# Fitting a helical minibinder to a KTSC domain

How do you grip a surface made of loops and strands, where charged side chains and exposed backbone far outweigh the greasy patches? Every polar group that a binder covers gives up water and needs a partner in return. That is the problem at this site on a KTSC domain-containing protein from Aequorivita.

Here is the target: MIFKTTLALFSVFIISCGPMQNQPAGNENNSSEMEAKKMIAEGYLAGKIIYSNLKDDCEYTIQLESGERGIYYVDPVNLKEKFKQENQAVWVKYNGLRQMNRCNKAIPVEVTSIVNRTE

And here is our starting minibinder, 82 residues long: SMLEEFLSRFPPEEREENKRIVRISSSVEAQYRSLLRRGYELGLITEEEVRELYDRYPSAFYGLFSKEEREEMKRILDEFLQ

Folding the sequences together gives this model.
């Protein structure tokens, strides 16, 4: 009886964190595409600050997009005042928070890094 | 499931508000977390039960569902709101 042959083939596959070759693409090319490649390689998400004055919404949220889930929003509970500008494009990193939503639209998150993004 | 049992605690007079919450929330995770907040405000769930849901469903209450989780969780919500 072969009862212990079950191998947990949990081949978790590591996210590829393969080394990225940084190359100095055409010198001072400051196009949005070069910025995007660097920021994505550093783990940032592209987002946009959204303002709302509706009572059921958070005043400022970050709009994000993923190919599979489409547009979604997060509620940045620690957003600094300099980023409280409607339609400001940002690069952001965040962690989810273990707390109830502050508004119905979006889950609350803690921003760990945020900078302006050139569109 | 614990989520289905929780949802079943909402009385029928909450159904229009439940639908409104789901309609304005931008993701399945936000839908569940906002319904959880509403249930807590109404006294339908205790703080200890909230912690148990957080522990049991960390994707819903701390991160994001995988695609398969999201599809299943949406099916549960759709049945709840029928």
């Amino acid at each position: 009886m072969i009862f212990k042959t079950t191998l947990a083939l949990f081949s978790v596959f590591i996210i590829s964190c393969g080394p990225m070759q940084n190359q100095p693409a055409g010198n001072e090319n400051n196009s949005s595409e070069m910025e995007a490649k660097k920021m994505i390689a550093e783990g940032y998400l592209a987002g946009k600050i959204i303002y709302s004055n509706l009572k059921d919404d958070c005043e400022y949220t970050i709009q994000l997009e993923s190919g599979e889930r489409g547009i979604y929003y997060v509620d940045p509970v620690n957003l600094k005042e300099k980023f409280k500008q409607e339609n400001q494009a940002v690069w952001v990193k965040y962690n989810g928070l273990r707390q109830m939503n502050r508004c119905n639209k979006a889950i609350p998150v803690e921003v760990t890094s945020i900078v302006n993004r050139t569109e | 499931s614990m989520l289905e049992e929780f949802l079943s605690r909402f009385p029928p007079e909450e159904r229009e508000e439940n639908k409104r919450i789901v309609r304005i929330s931008s993701s399945v995770e936000a839908q569940y977390r906002s319904l959880l907040r509403r249930g807590y405000e109404l006294g339908l769930i205790t703080e200890e039960e909230v912690r148990e849901l957080y522990d049991r469903y960390p994707s819903a209450f701390y991160g994001l569902f995988s695609k398969e989780e999201r599809e299943e969780m949406k099916r549960i919500l759709d049945e709840f709101l029928q």

All the structures and effects on binding that follow are computed, and none is measured in a laboratory.

At the start, the binder's third helix lies along the target loop around Met100, Asn101 and Asn104, with salt bridges on either side. Each step edits the best design so far, the incumbent, and is judged against it.

## 1. E29R

From what the model says, E29R likely diminishes binding severely. The binder's Glu29, in helix 3, forms a salt bridge with target Arg69. With arginine there, the binder can no longer be placed with confidence. We have plausibly exchanged attraction for repulsion, and the starting design remains the incumbent.

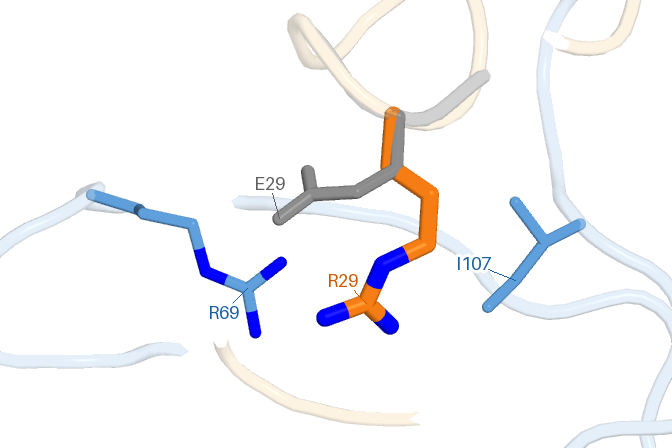
E29R is shown near target Arg69 and Ile107, with the old side chain gray, the new one orange and target residues blue. Throughout, dashed lines are the polar contacts of just the one model drawn; a bond that most other predictions lack is treated as absent in the text.

## 2. R51Q+Y62L

Computed against the incumbent, R51Q+Y62L is negative for binding. In helix 4, binder Arg51 only grazes target Arg98, whereas Gln51 hydrogen-bonds to it. In helix 5, binder Tyr62 rests against target Gly96 and Arg98, which the smaller leucine hardly reaches. The backbone of binder Gly63 also gains a hydrogen bond to target Arg69. Lost packing may outweigh the new bonds, but we cannot separate the edits, and neither is kept.

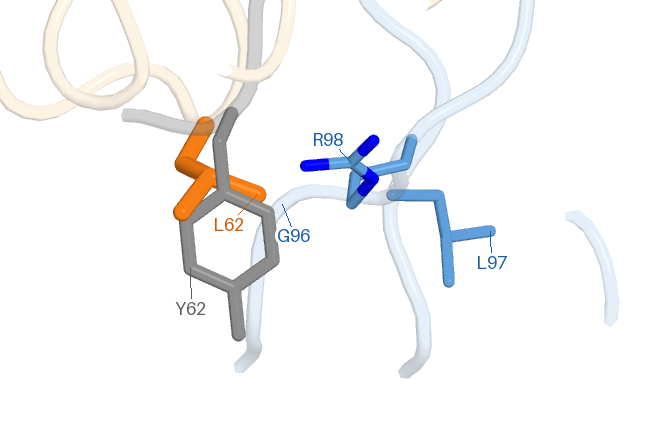
Y62L is shown with target Gly96, Leu97 and Arg98.

## 3. I24L

The model's output for I24L is greatly impaired binding. Ile24, in the binder's second helix, sits against target Asn104, and the leucine variant finds no reliable placement. These side chains are isomers, so the position appears sensitive to shape: moving a branch may be enough to spoil the fit.

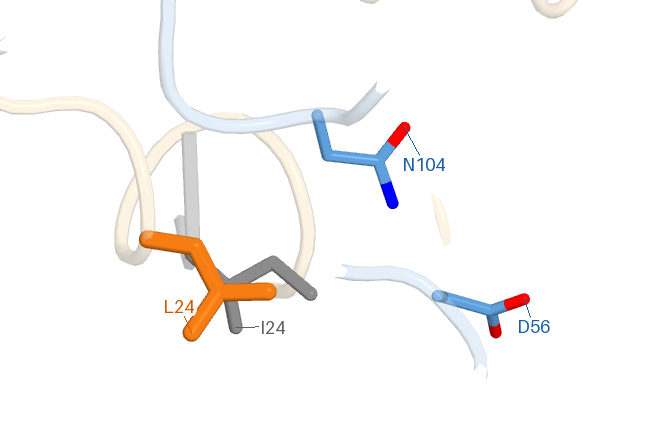
I24L is shown with target Asp56 and Asn104.

## 4. R20P+L64A

According to the model, R20P+L64A likely weakens binding sharply. Binder Arg20, in helix 2, pairs with target Asp56, while the binder's loop residue Leu64 leans on target Arg69. Proline removes the charge and can disrupt a helix, and alanine offers little packing surface. The variant has no dependable binding geometry, and either edit could be responsible.

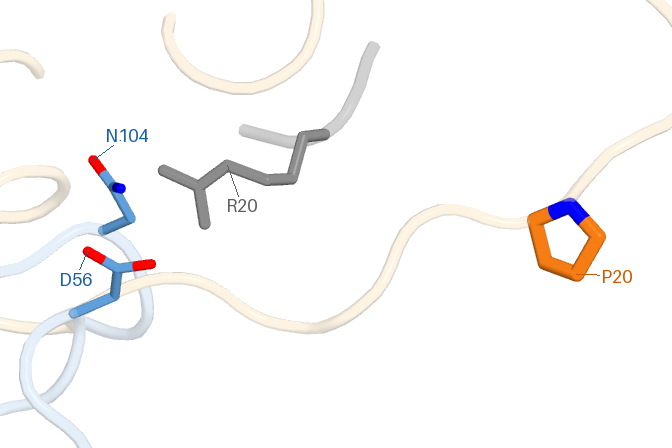
R20P is shown near target Asp56 and Asn104, with the variant laid onto the earlier design's pose.

## 5. I24E+S26P

Set against the incumbent, I24E+S26P computes as negative for binding. The binder's loop residue Ser26 hydrogen-bonds to the backbone of target Tyr73 and Lys105, and binder Ile24 touches target Asn104. Neither replacement holds a steady contact. The binder shifts, bringing its Leu36 against target Met100 but breaking the bridge between its Glu29 and target Arg69. The edited region seems to help position the whole binder.

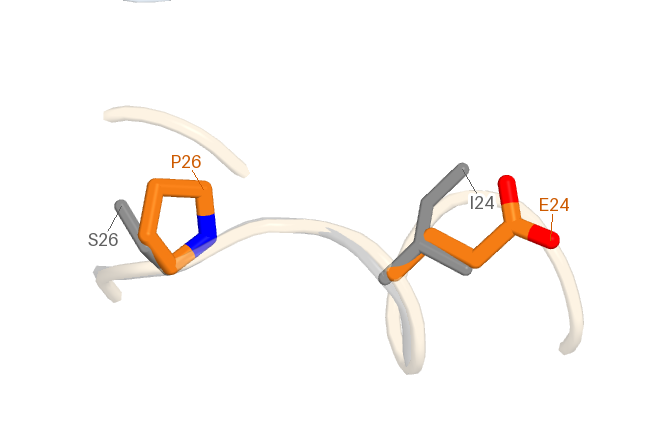
I24E+S26P is shown with the old binder laid onto the new pose.

## 6. R51Y

For R51Y, the model returns heavily impaired binding. Binder Arg51 makes only glancing contact with target Arg98, yet with tyrosine there the arrangement of the complex becomes uncertain. The contacts do not explain so large an effect.

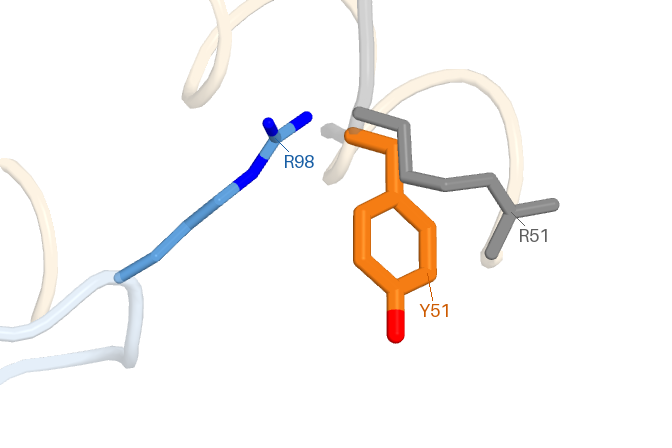
R51Y is shown near target Arg98, with the variant laid onto the earlier design's pose.

## 7. S26P

From what the model says, S26P alone likely diminishes binding greatly. Proline lacks both the hydroxyl and the backbone NH that binder Ser26 can offer the target backbone around Tyr73 and Lys105, which may be why no trustworthy placement emerges. It is unclear why the loss is milder when I24E comes along in step 5.

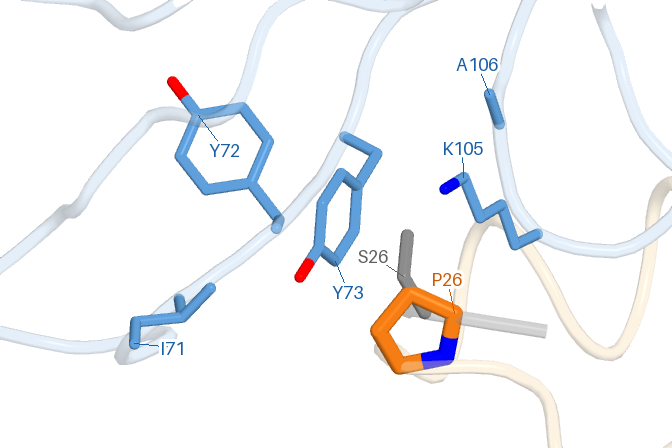
S26P is shown with target Ile71, Tyr72, Tyr73, Lys105 and Ala106.

## 8. S27Y+R51E

The computed outcome of S27Y+R51E is strongly negative for binding. The binder's loop residue Ser27 just brushes target Arg69 and Tyr72, so tyrosine might crowd that spot. Glutamate at binder position 51 could in principle attract target Arg98, but the model settles on no clear complex in which to check. We cannot assign the loss to either edit.

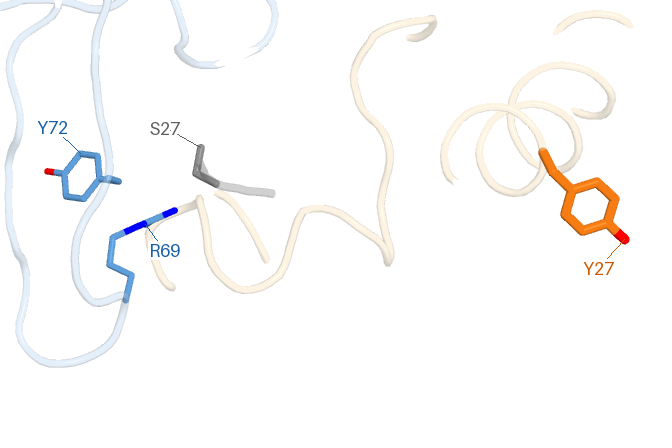
S27Y is shown near target Arg69 and Tyr72, with the variant laid onto the earlier design's pose.

## 9. E29I

The model's output for E29I is severely impaired binding. Isoleucine cannot replace the salt bridge from binder Glu29 to target Arg69, and the docking is again uncertain. Since a neutral residue fares badly too, repulsion is probably not the whole story in step 1. The carboxylate itself appears to matter.

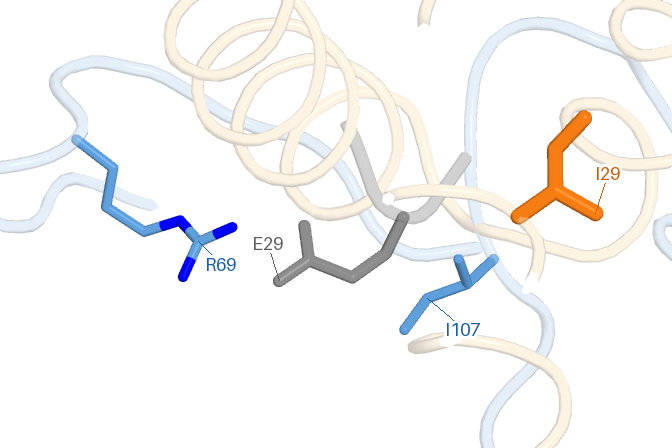
E29I is shown near target Arg69 and Ile107, with the variant laid onto the earlier design's pose.

## 10. L64Y

By the model's account, L64Y likely reduces binding a great deal. Binder Leu64 lies against target Arg69, and the tyrosine variant has no convincing placement. Perhaps the ring is too bulky. Alanine in step 4 is consistent with a preference for medium size, although it comes with another edit. Our incumbent is still the starting design.

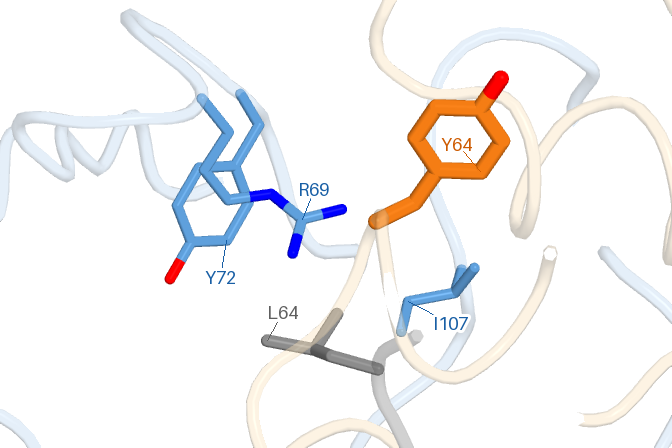
L64Y is shown near target Arg69, Tyr72 and Ile107, with the variant laid onto the earlier design's pose.

## 11. F61K

Computed against the incumbent, F61K is strongly positive for binding. In helix 5, binder Phe61 skims target Leu97 and Arg98, and Lys61 touches target Asn95 and Gly96 just as lightly. Elsewhere, binder Ile24 gains packing against target Asp56, while binder Arg33 loses its packing with target Pro108 and binder Ser34 loses a hydrogen bond to target Asn104. These small changes do not account for the size of the gain. We carry F61K forward in the new incumbent.

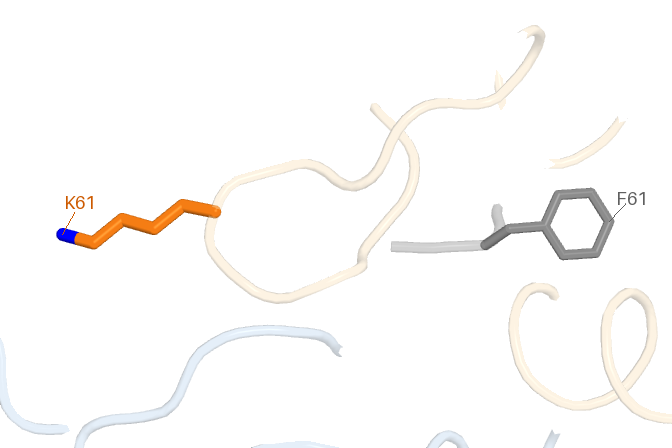
F61K is shown with the old binder laid onto the new pose.

## 12. I24E

For I24E, the model reports greatly impaired binding. Binder Ile24 now nestles against target Asp56 and Asn104, and glutamate keeps neither contact. The binder moves, its Arg20 loses the bridge to target Asp56, and its Ser25 and Ser26 lose hydrogen bonds to the target backbone. Repulsion from target Asp56 may contribute, but the leucine result suggests that losing isoleucine's shape is costly in itself.

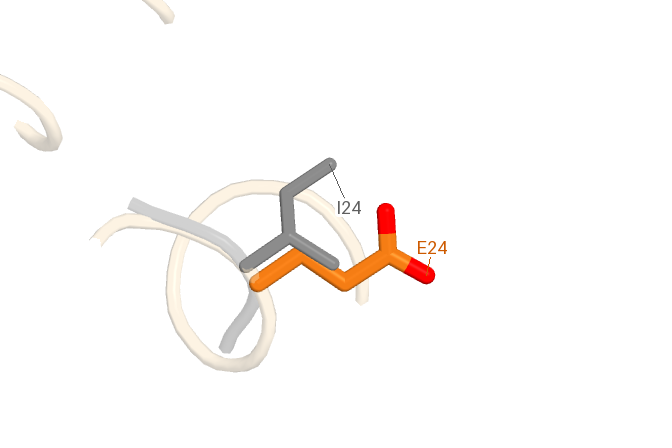
I24E is shown with the old binder laid onto the new pose.

## 13. D55E

The model suggests that D55E likely diminishes binding. Binder Asp55, in helix 4, forms a salt bridge with target Arg98, and so does Glu55. The contacts therefore leave the difference unexplained, though a longer, more flexible side chain may cost more to hold in place. Aspartate stays.

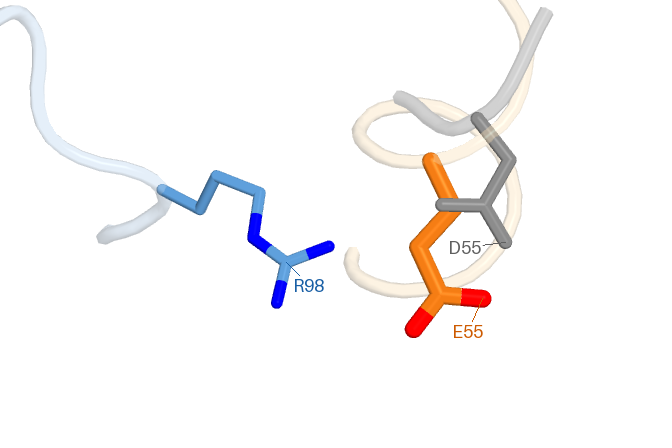
D55E is shown with target Arg98.

## 14. Y62G

Compared with the incumbent, Y62G computes as flat for binding. In this incumbent, binder Tyr62 has only faint contact with target Tyr94 and Gly96, so the ring probably contributes less than it does in step 2. Glycine gives it up and makes a backbone hydrogen bond to target Tyr94. With no clear advantage, the edit is left behind.

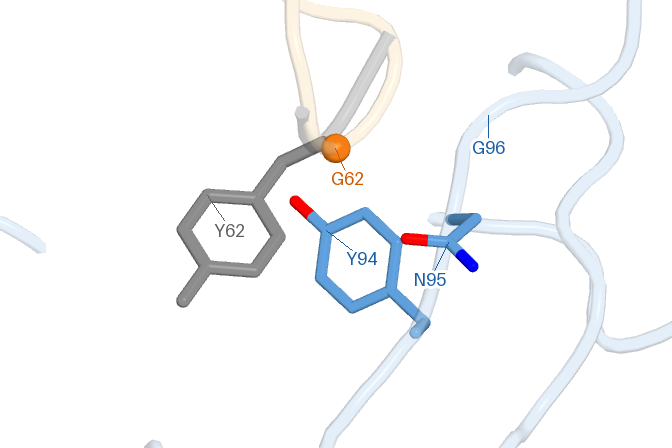
Y62G is shown near target Tyr94, Asn95 and Gly96, with the old binder laid onto the new pose.

## 15. R33N+Y54F

The model's output for R33N+Y54F is improved binding. In helix 3, binder Arg33 reaches the backbone of target Leu97 and Gln99 and lies against Ile107. The shorter Asn33 hydrogen-bonds to the backbone of target Gln99 and Asn101 and to the Asn101 side chain, while packing against Met100 and Asn101. An amide both donates and accepts hydrogen bonds, which may suit this loop.

In helix 4, binder Phe54 keeps tyrosine's packing with target Arg98 and Gln99 and adds Met100, a natural partner for a nonpolar ring. Neither edit is tested alone, so the credit belongs to the pair, and both join the incumbent.

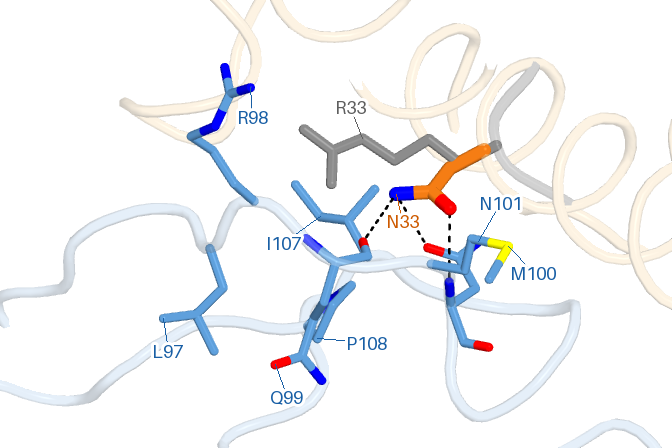
R33N is shown with target Leu97, Arg98, Gln99, Met100, Asn101, Ile107 and Pro108.

## 16. K61F

From what the model says, K61F likely has no appreciable effect on binding. Binder Lys61 now shares a backbone-to-backbone hydrogen bond with target Gly96. Phenylalanine merely brushes target Leu97 and Gln99, and binder Leu64 loses its packing against target Arg69 and Tyr72. Reversing step 11 thus does not reverse its gain, perhaps because R33N+Y54F makes the interface less dependent on this position. Lysine stays.

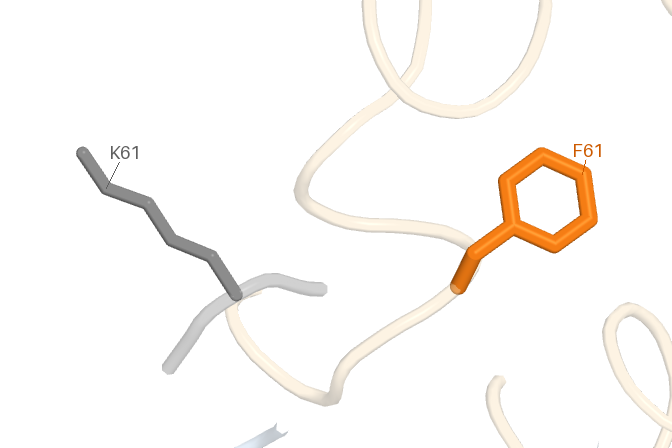
K61F is shown with the old binder laid onto the new pose.

## What this target wants from a binder

The best design in this series carries R33N+Y54F+F61K. It has a confidently modelled interface and is predicted to bind far better than the start.

Here is its sequence: SMLEEFLSRFPPEEREENKRIVRISSSVEAQYNSLLRRGYELGLITEEEVRELFDRYPSAKYGLFSKEEREEMKRILDEFLQ

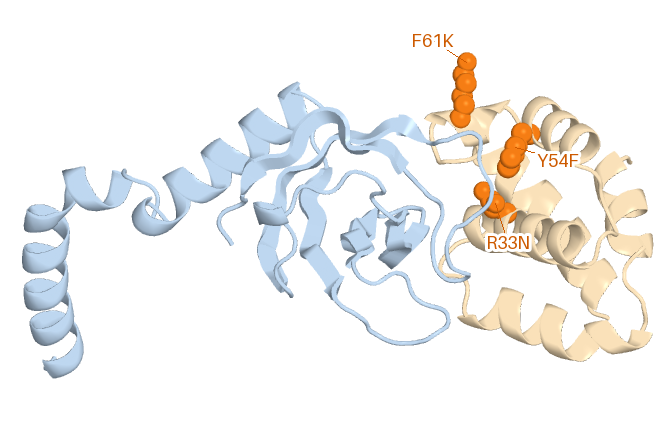
The final complex is shown with the target pale blue, the binder pale orange and the side chains that differ from the start as orange spheres.

The predictions favor a binder that satisfies the target's exposed backbone. Small polar side chains do much of this work at binder Ser25, Ser26, Asn33 and Ser34, helped by Arg37. Binder Tyr40, Val50 and Phe54 supply nonpolar surface around target Met100, with Asn33 and Phe54 supported only as a pair.

Around that core, the predictions favor complementary charges: binder Glu29 facing target Arg69, and the short binder Asp55 facing target Arg98. Binder Arg20 and Arg70 likewise meet target Asp56 and Glu68. On the binder, isoleucine is preferred at position 24 and leucine at 64. Lysine at 61 helps greatly in one background and little in another, while the ring at 62 appears dispensable after F61K.

Finally, the predictions argue against proline at binder position 26, removing the acid at 29, and tyrosine at 51 or 64. They also give reason to check conservative edits, since even I24L and D55E reduce predicted binding.